# Antibody Fv changes against a STAS domain-containing protein

A histidine projected from a helix in the binding site of this STAS domain-containing protein, amid hydrophobic side chains, acidic residues and an arginine.

Target sequence: MVPSLQLDTRVAPGCTTLVISGECDQDDVEVLEQALTVVVEGSSPVLIVDVSRLLFGDSVLLHFLLSAQRAQTAAGGRLEVRGPLAPAVERLLRETGTYEAFTVTGAGDAA

Starting Fv: VH: QVQLQESGPGLVKPSETLSLTCTVSGFSVSTYFWHWVRQAPGKGLEWLGVIFDGVFSAYNTPFTSRLTISVDTSKNQFSLKLSSVTAADTAVYYCARERFLYLDHWGQGTLVTVSS VL: EIVLTQSPDFQSVTPKEKVTITCRASQSVKTGLHWYQQKPDQSPKLLIKHANTLHSGIPSRFSGSGSGTDFTLTINSLEAEDAATYYCQQTYSSPPTFGQGTKLEIK

In silico complex, binder last:
């Protein structure tokens, strides 16, 4: 049984971490749209989107990341994508030409 | 409140370039995905392309060689240029905002006629 | 590219009737399907997003259902102002595509 998408939000002073695990596809659009609304309304100067346990993502994930980053930047903050990236997730970002639009940390770790 | 307004010439000669601008109010043009969609008279909706400023654009396959979408952040506008037009490009052209894969705001549309 | 086929192309309807419009995708789009209403001489208006979620400000007589390849838009008690052309749109696969439209007229 393929694990469903799970989101866990961790708030600390000056930093919000959103941990995304499982698989992200069209079935998860409402959960991600709600998460995006929280990000847009939040005030944390740093948003970390931790995808280190995310096994798969498609265009829904990409739209979430791009939109969250622009909302964060518009509020004067920044967004960090925390890896390591699963092969499918890294391929998504590189094949769409969007990898360099993100600050990616932990990419290539063998953890 | 988001408002979108298309502008540009209503008449374009065959083989020339159709050029349209969408003026965005209520949000920064850099914050969302922005689309162009057209509708030939009496026909259905046809997706042309999308832009996310400075990062991403995609065009529908029949248009990849002659369509360009661009953003002008200083004027809070995005634009469409379609080269080498024919009568088949006669349509109402809509600009639209994407919220999360769906198009939640549309301009009122502008008719462009391609005629000699 | 994913083709969306709507049924029927045209329907003459009586106020207060329940109206059902279908959209069939040539391959699964999961829940990445949206419904738009276009009244004569107007731009399209979003009704239903992500197969079954009613967009803000849309009357509750509208509902959407389905996933995968078969989708339905329902108007439970048709009103005269619902005379319009209805389009489904998929955004699961690039390029996004629209159905050919379903035109509803009041008899």
């Amino acid at each position: 049984m393929v694990p469903s998408l799970q989101l866990d939000t961790r708030v600390a002073p000056g930093c919000t971490t959103l941990v995304i695990s499982g698989e992200c596809d069209q079935d998860d659009v409402e959960v991600l749209e709600q998460a995006l609304t929280v990000v847009v309304e939040g005030s944390s100067p740093v948003l970390i989107v931790d995808v280190s346990r995310l096994l798969f993502g498609d265009s829904v994930l990409l739209h979430f990341l791009l939109s969250a980053q622009r909302a964060q930047t518009a509020a004067g903050g920044r967004l960090e994508v925390r890896g390591p990236l699963a092969p499918a997730v890294e391929r998504l970002l590189r094949e769409t030409g969007t990898y360099e639009a993100f600050t990616v940390t932990g990419a290539g770790d063998a953890a | 409140q988001v408002q979108l307004q298309e502008s540009g010439p209503g008449l374009v000669k065959p083989s020339e370039t159709l050029s349209l601008t969408c003026t965005v109010s209520g949000f920064s043009v850099s914050t969302y995905f922005w689309h162009w969609v057209r509708q030939a008279p009496g026909k259905g909706l046809e997706w042309l392309g999308v832009i996310f400023d400075g990062v991403f654009s995609a065009y529908n396959t029949p248009f990849t060689s002659r369509l360009t979408i661009s953003v002008d952040t200083s004027k809070n506008q995005f634009s469409l240029k379609l080269s080498s037009v024919t009568a088949a490009d006669t349509a109402v052209y809509y600009c639209a905002r994407e919220r999360f894969l769906y198009l939640d705001h549309w301009g009122q549309g502008t008719l462009v006629t391609v005629s000699s | 590219e994913i083709v969306l086929t709507q049924s029927p192309d045209f329907q003459s309807v009586t106020p207060k009737e329940k109206v059902t419009i279908t959209c069939r995708a040539s391959q699964s789009v999961k829940t990445g399907l949206h419904w738009y209403q276009q009244k004569p001489d107007q731009s399209p208006k979003l009704l239903i997003k992500h197969a079954n979620t009613l967009h803000s400000g849309i009357p509750s007589r509208f509902s959407g259902s389905g996933s995968g390849t078969d989708f339905t838009l329902t108007i439970n008690s048709l009103e005269a102002e619902d005379a319009a052309t209805y389009y489904c749109q998929q955004t699961y696969s690039s390029p996004p595509t629209f159905g050919q439209g379903t035109k509803l007229e009041i008899k």

All structures and effects on binding were computed, so they are plausible estimates rather than measurements. Numbering is sequential along each chain. Binder residues carry VH or VL, and unprefixed residues belong to the target.

## 1. VH F52L + VH R99F + VH F100L

VH F52 lay against L66 and R70, VH R99 grazed E33 and T37, and VH F100 sat among V29, L32, E33, L36, V60 and F64. With these changes, predicted affinity rose over the starting design, and the variant became the reference for what followed.

VH L52 kept the same partners, VH F99 met L36, and VH L100 added H63. The new CDR-H3 side chains may have fitted the hydrophobic groove between helices better, though no change was tested alone.

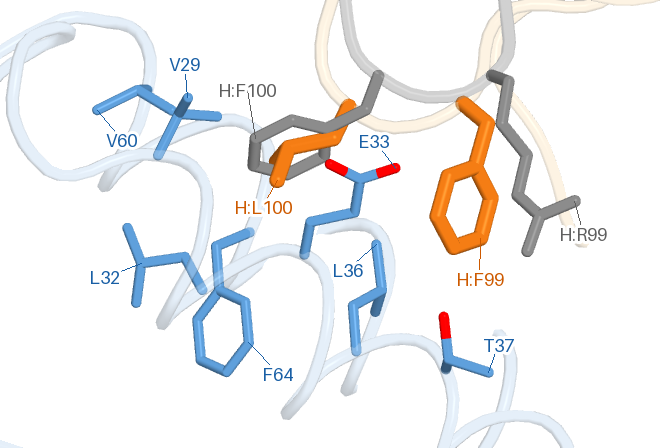
VH F100L and VH R99F near V29, L36 and F64, with old side chains gray, new ones orange and target residues blue. Only one of the repeated predictions is pictured each time, with dashes for its possible hydrogen bonds; a bond that most other predictions lack is treated as absent in the text.

## 2. VH L100A + VH L101I

VH L100 occupied the groove, while VH L101 touched Q26, V60 and H63. With this pair in place, predicted binding was much weaker than for the reference. No reliable pose emerged, but alanine probably left the groove underfilled.

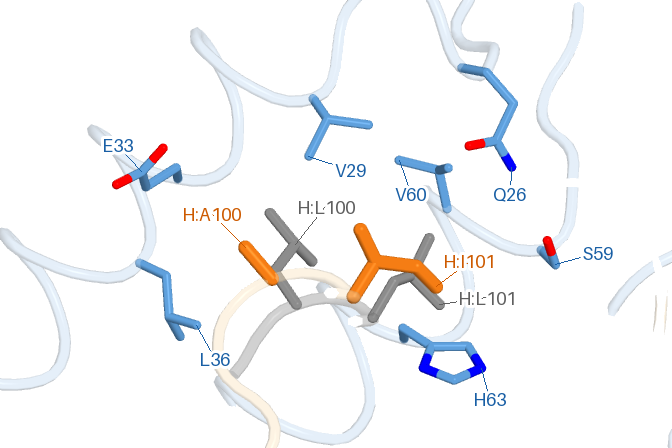
VH L100A and VH L101I near Q26, L36, V60 and H63.

## 3. VH V55Y + VL T53V + VL Y92H

VH V55 skimmed L66, R70 and A101, VL T53 had no stable partner, and VL Y92 rested on Q26. The variant showed a predicted loss in affinity.

VH Y55 settled against Q69, R70 and A101, but VL V53 only brushed E30, and VL H92 only brushed Q26 and S59. Looser packing at Q26 may have outweighed the new tyrosine's contacts.

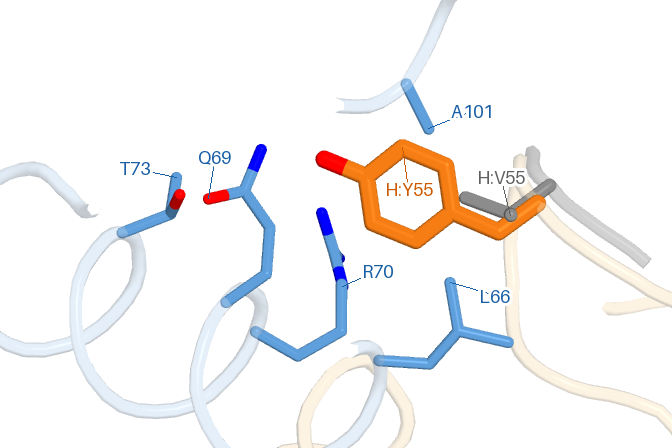
VH V55Y near Q69, R70 and A101.

## 4. VH F33M + VL T31I

VH F33 covered H63 and L66, and VL T31 hydrogen-bonded to D27 and the Q26 backbone. The modelled complex bound less tightly than the reference.

VH M33 retained the same neighbours, while VL I31 leaned on Q26, D27 and V29 without hydrogen bonds. The backbone bond between VL T91 and Q26 also vanished, suggesting that this polar loop needed polar partners.

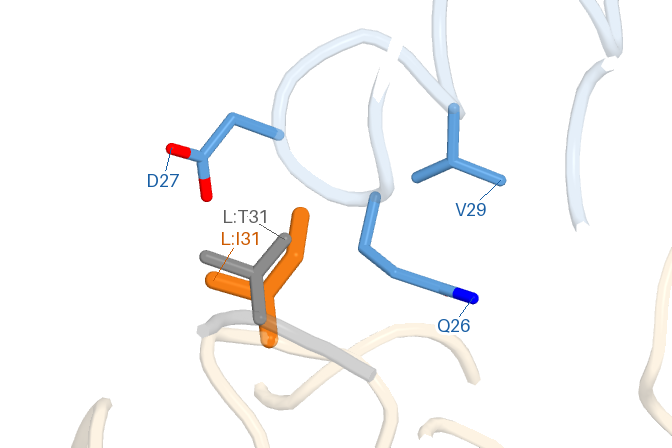
VL T31I beside Q26, D27 and V29.

## 5. VH L101K + VH Y102I + VL K49N

VH L101 touched Q26, V60 and H63, while E33 formed a hydrogen bond with VH Y102 and a salt bridge with framework residue VL K49. Predicted affinity went down sharply.

The pose was uncertain. Plausible costs were removing those partners of E33 and placing a charge beside hydrophobic V60.

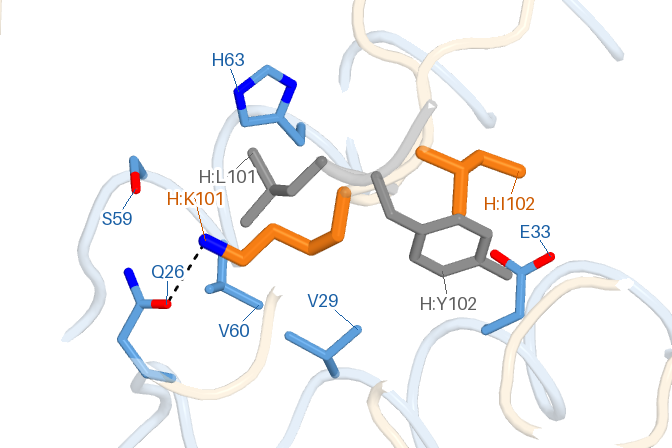
VH L101K and VH Y102I near E33, V60 and H63.

## 6. VH T31V + VH G54D

VH T31 lay against A71, and VH G54 made no lasting contact. With these changes, predicted affinity rose, and both entered the reference.

VH V31 still touched A71, VH D54 found no steady partner, and a backbone hydrogen bond between VH D53 and R70 disappeared. Valine may have suited the nonpolar alanine better, but the contacts did not clearly explain the gain.

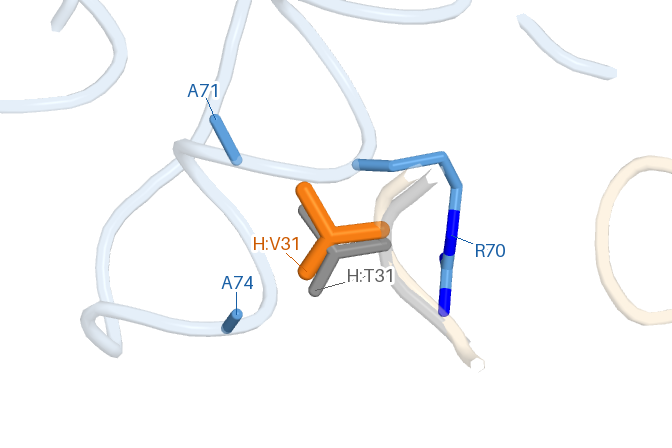
VH T31V near R70, A71 and A74.

## 7. VH F33R + VL T31N + VL Y92R

VH F33 covered H63 and L66, VL T31 bonded to Q26 and D27, and VL Y92 rested on Q26. With these changes in place, binding was predicted to be far weaker than for the reference. No dependable pose was found; charged arginines were perhaps poor substitutes for aromatic packing.

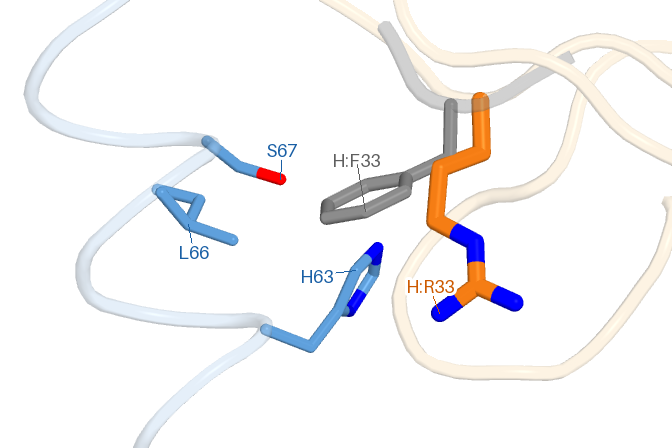
VH F33R near H63, L66 and S67.

## 8. VL S94Y + VL P96W

Neither original CDR-L3 residue consistently reached the target. The variant showed a predicted gain in affinity and became the reference.

VL Y94 hydrogen-bonded to H63, and VL W96 pressed against it. The larger side chains probably closed a gap beside the histidine, whose ring offers both a flat face and polar nitrogens.

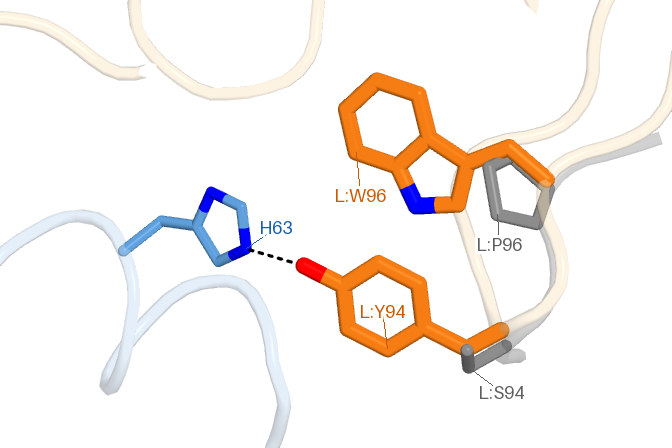
VL S94Y and VL P96W beside H63.

## 9. VH V31T + VH L52F

These changes restored starting residues where VH V31 touched A71 and VH L52 touched L66 and R70. The modelled complex bound less tightly than the reference.

VH T31 only grazed the helix, VH F52 added S67, and VH D54 formed a salt bridge with R70. VH F56 traded L66 for L62 and T96, while VH F99 lost T37 and VH L100 lost L36. The shift may have loosened CDR-H3 in the groove.

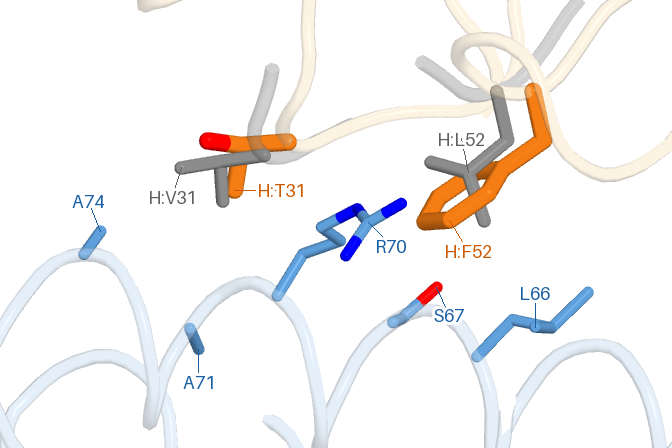
VH L52F and VH V31T near L66, S67, R70 and A71.

## 10. VH F33T + VH F99S

VH F33 covered H63 and L66, and VH F99 lay across E33, L36 and T37. Predicted affinity went down steeply. The binder could not be placed reliably, but small polar residues presumably could not replace the rings' hydrophobic surface.

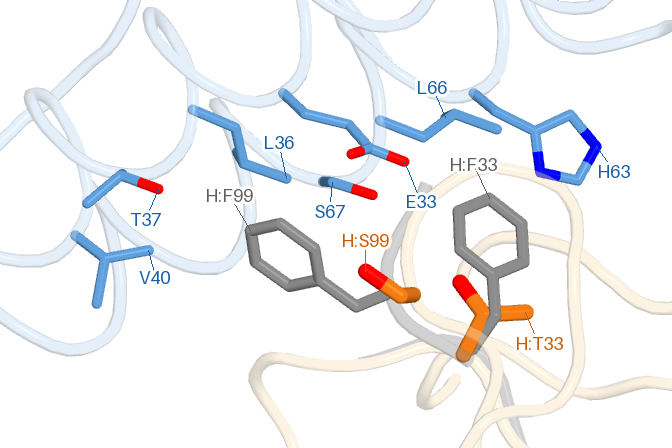
VH F99S and VH F33T near L36, T37, H63 and L66.

## 11. VH F56L + VL H50L

VH F56 rested on L66 and T98, and VL H50 on V29. With these changes, predicted affinity fell.

VL L50 stayed on V29, but VH L56 only skimmed L62, L66 and T98, and VL T91 lost its backbone bond with Q26. Leucine may have lacked the phenyl ring's reach.

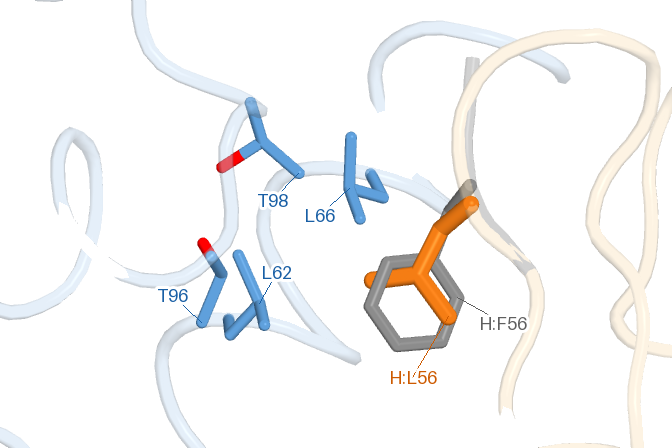
VH F56L near L62, L66 and T98.

## 12. VH L52W + VL H50Y

VH L52 touched L66 and R70, and VL H50 touched V29. With this pair in place, predicted binding was much weaker than for the reference. The larger rings may have crowded the interface, although there was no trustworthy pose to confirm it.

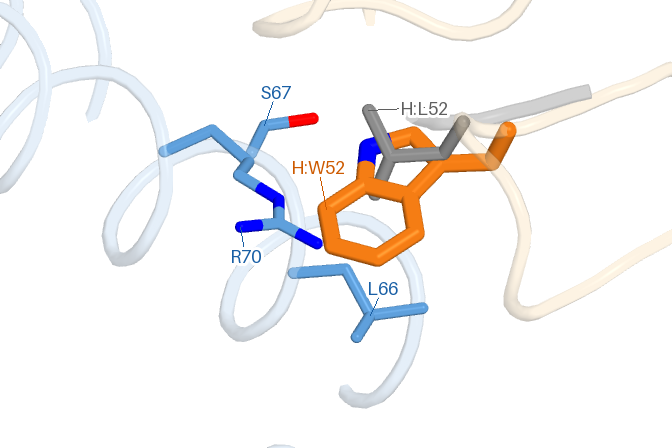
VH L52W near L66, S67 and R70.

## 13. VH W34M + VL H55F

Neither VH W34 in CDR-H1 nor VL H55 in CDR-L2 had a stable target contact. The variant showed a predicted gain in affinity and became the reference.

The replacements had none either, so contacts did not explain the result. An indirect effect on loop shape was possible.

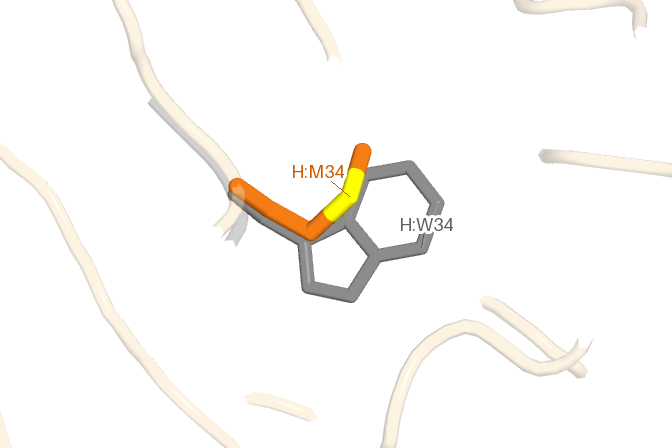
VH W34M, with no target residue near enough to draw.

## 14. VH V31K + VH L100I

VH V31 lay against R70 and A71, and VH L100 spanned the groove. The modelled complex bound far less tightly than the reference.

VH K31 touched A74 instead. VH I100 kept the V29 side of the groove but lost V60, H63 and F64, and E33 switched its hydrogen bond from VH Y102 to VL H50. Isoleucine's earlier branch may have prevented it from bridging the helices, and R70 may have repelled the lysine.

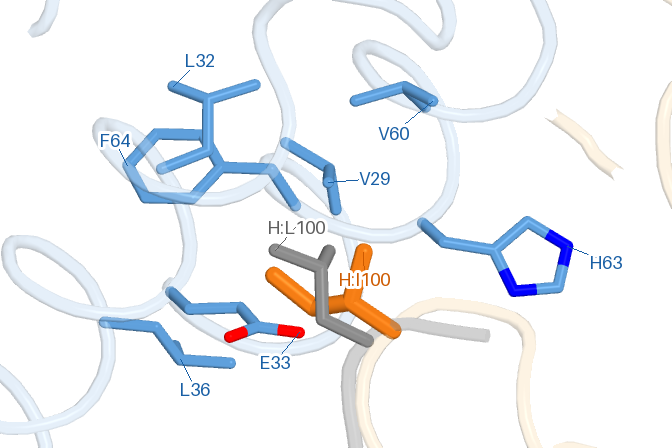
VH L100I among V29, L36, V60, H63 and F64.

## 15. VH F33M + VH D53G

VH F33 covered H63 and L66, and VH D53 formed a salt bridge with R70. Predicted affinity went down greatly.

VH M33 kept the same partners, but VH G53 lost R70. New contacts from VH S30 to R70 and VL W96 to H63 did not compensate. VH F33M had accompanied a smaller drop in trial 4, which suggested, without proving, that the salt bridge mattered.

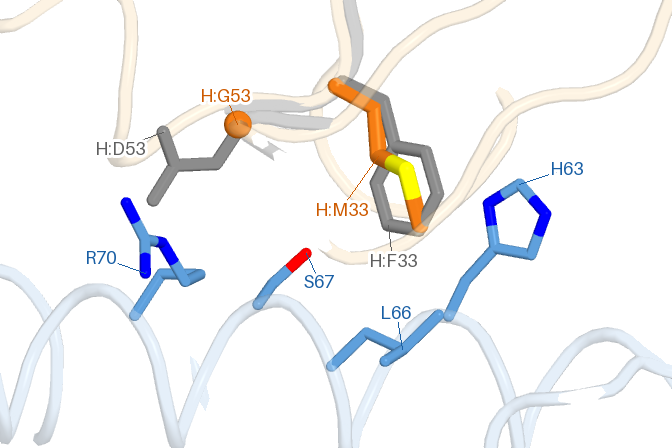
VH F33M and VH D53G near H63, L66 and R70.

## 16. VH V31I + VH V55D

VH V31 touched R70 and A71, and VH V55 touched A101. With these changes, predicted affinity fell.

VH I31 shifted to A71 and A74, and VH D55 had no lasting contact. Aspartate was probably a poor match for nonpolar A101.

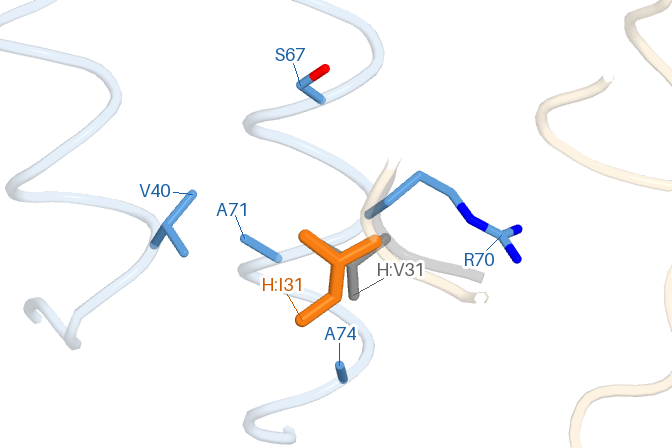
VH V31I near R70, A71 and A74.

## 17. VH V31L + VL H50M

VH V31 touched R70 and A71, and VL H50 rested on V29. With this pair in place, predicted binding was weaker than for the reference.

VH L31 exchanged A71 for A74, and VL M50 added Q26. VH V55 lost A101, VH F99 lost T37 and VH L100 lost L36, so the replacements may have nudged the Fv out of its seat.

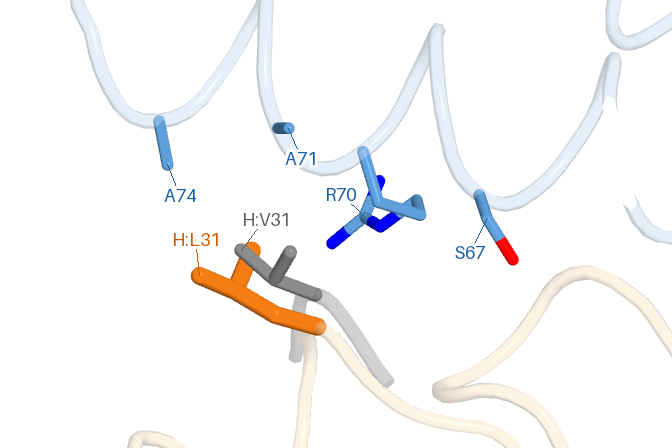
VH V31L near R70, A71 and A74.

## The resulting design

The best design came from trial 13 and also carried the changes of trials 1, 6 and 8. It was predicted to bind far better than the start, with a confidently modelled interface.

Final Fv: VH: QVQLQESGPGLVKPSETLSLTCTVSGFSVSVYFMHWVRQAPGKGLEWLGVILDDVFSAYNTPFTSRLTISVDTSKNQFSLKLSSVTAADTAVYYCAREFLLYLDHWGQGTLVTVSS VL: EIVLTQSPDFQSVTPKEKVTITCRASQSVKTGLHWYQQKPDQSPKLLIKHANTLFSGIPSRFSGSGSGTDFTLTINSLEAEDAATYYCQQTYSYPWTFGQGTKLEIK

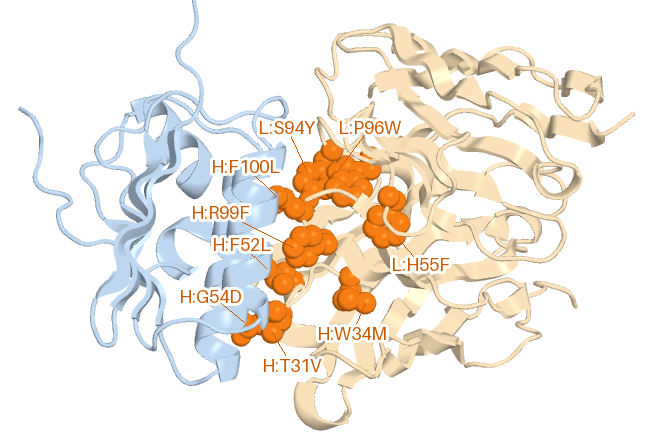
The final complex, with the target pale blue, the binder pale orange and side chains differing from the start as orange spheres.

## What the target wanted

The predictions favored a hydrophobic CDR-H3, with VH L100 spanning the groove between VH F99 and VH L101. Around H63, they favored aromatic packing from VH F33 and hydrogen bonds from VH E98 and VL Y94. Along L66 to A71, compact VH V31 and VH L52 did best, with VH F56 reaching T98 and VH V55 meeting A101.

The polar rim was best served by complementary partners: VH D53 for R70, VL K49 and VH Y102 for E33, VL K30 for D25, and VL T31 for Q26 and D27.

The predictions argued against shrinking or rebranching VH L100, enlarging VH V31 or VH L52, putting charges on hydrophobic patches, and removing rim bonds. Because every trial combined changes, these preferences for individual positions remained inferences.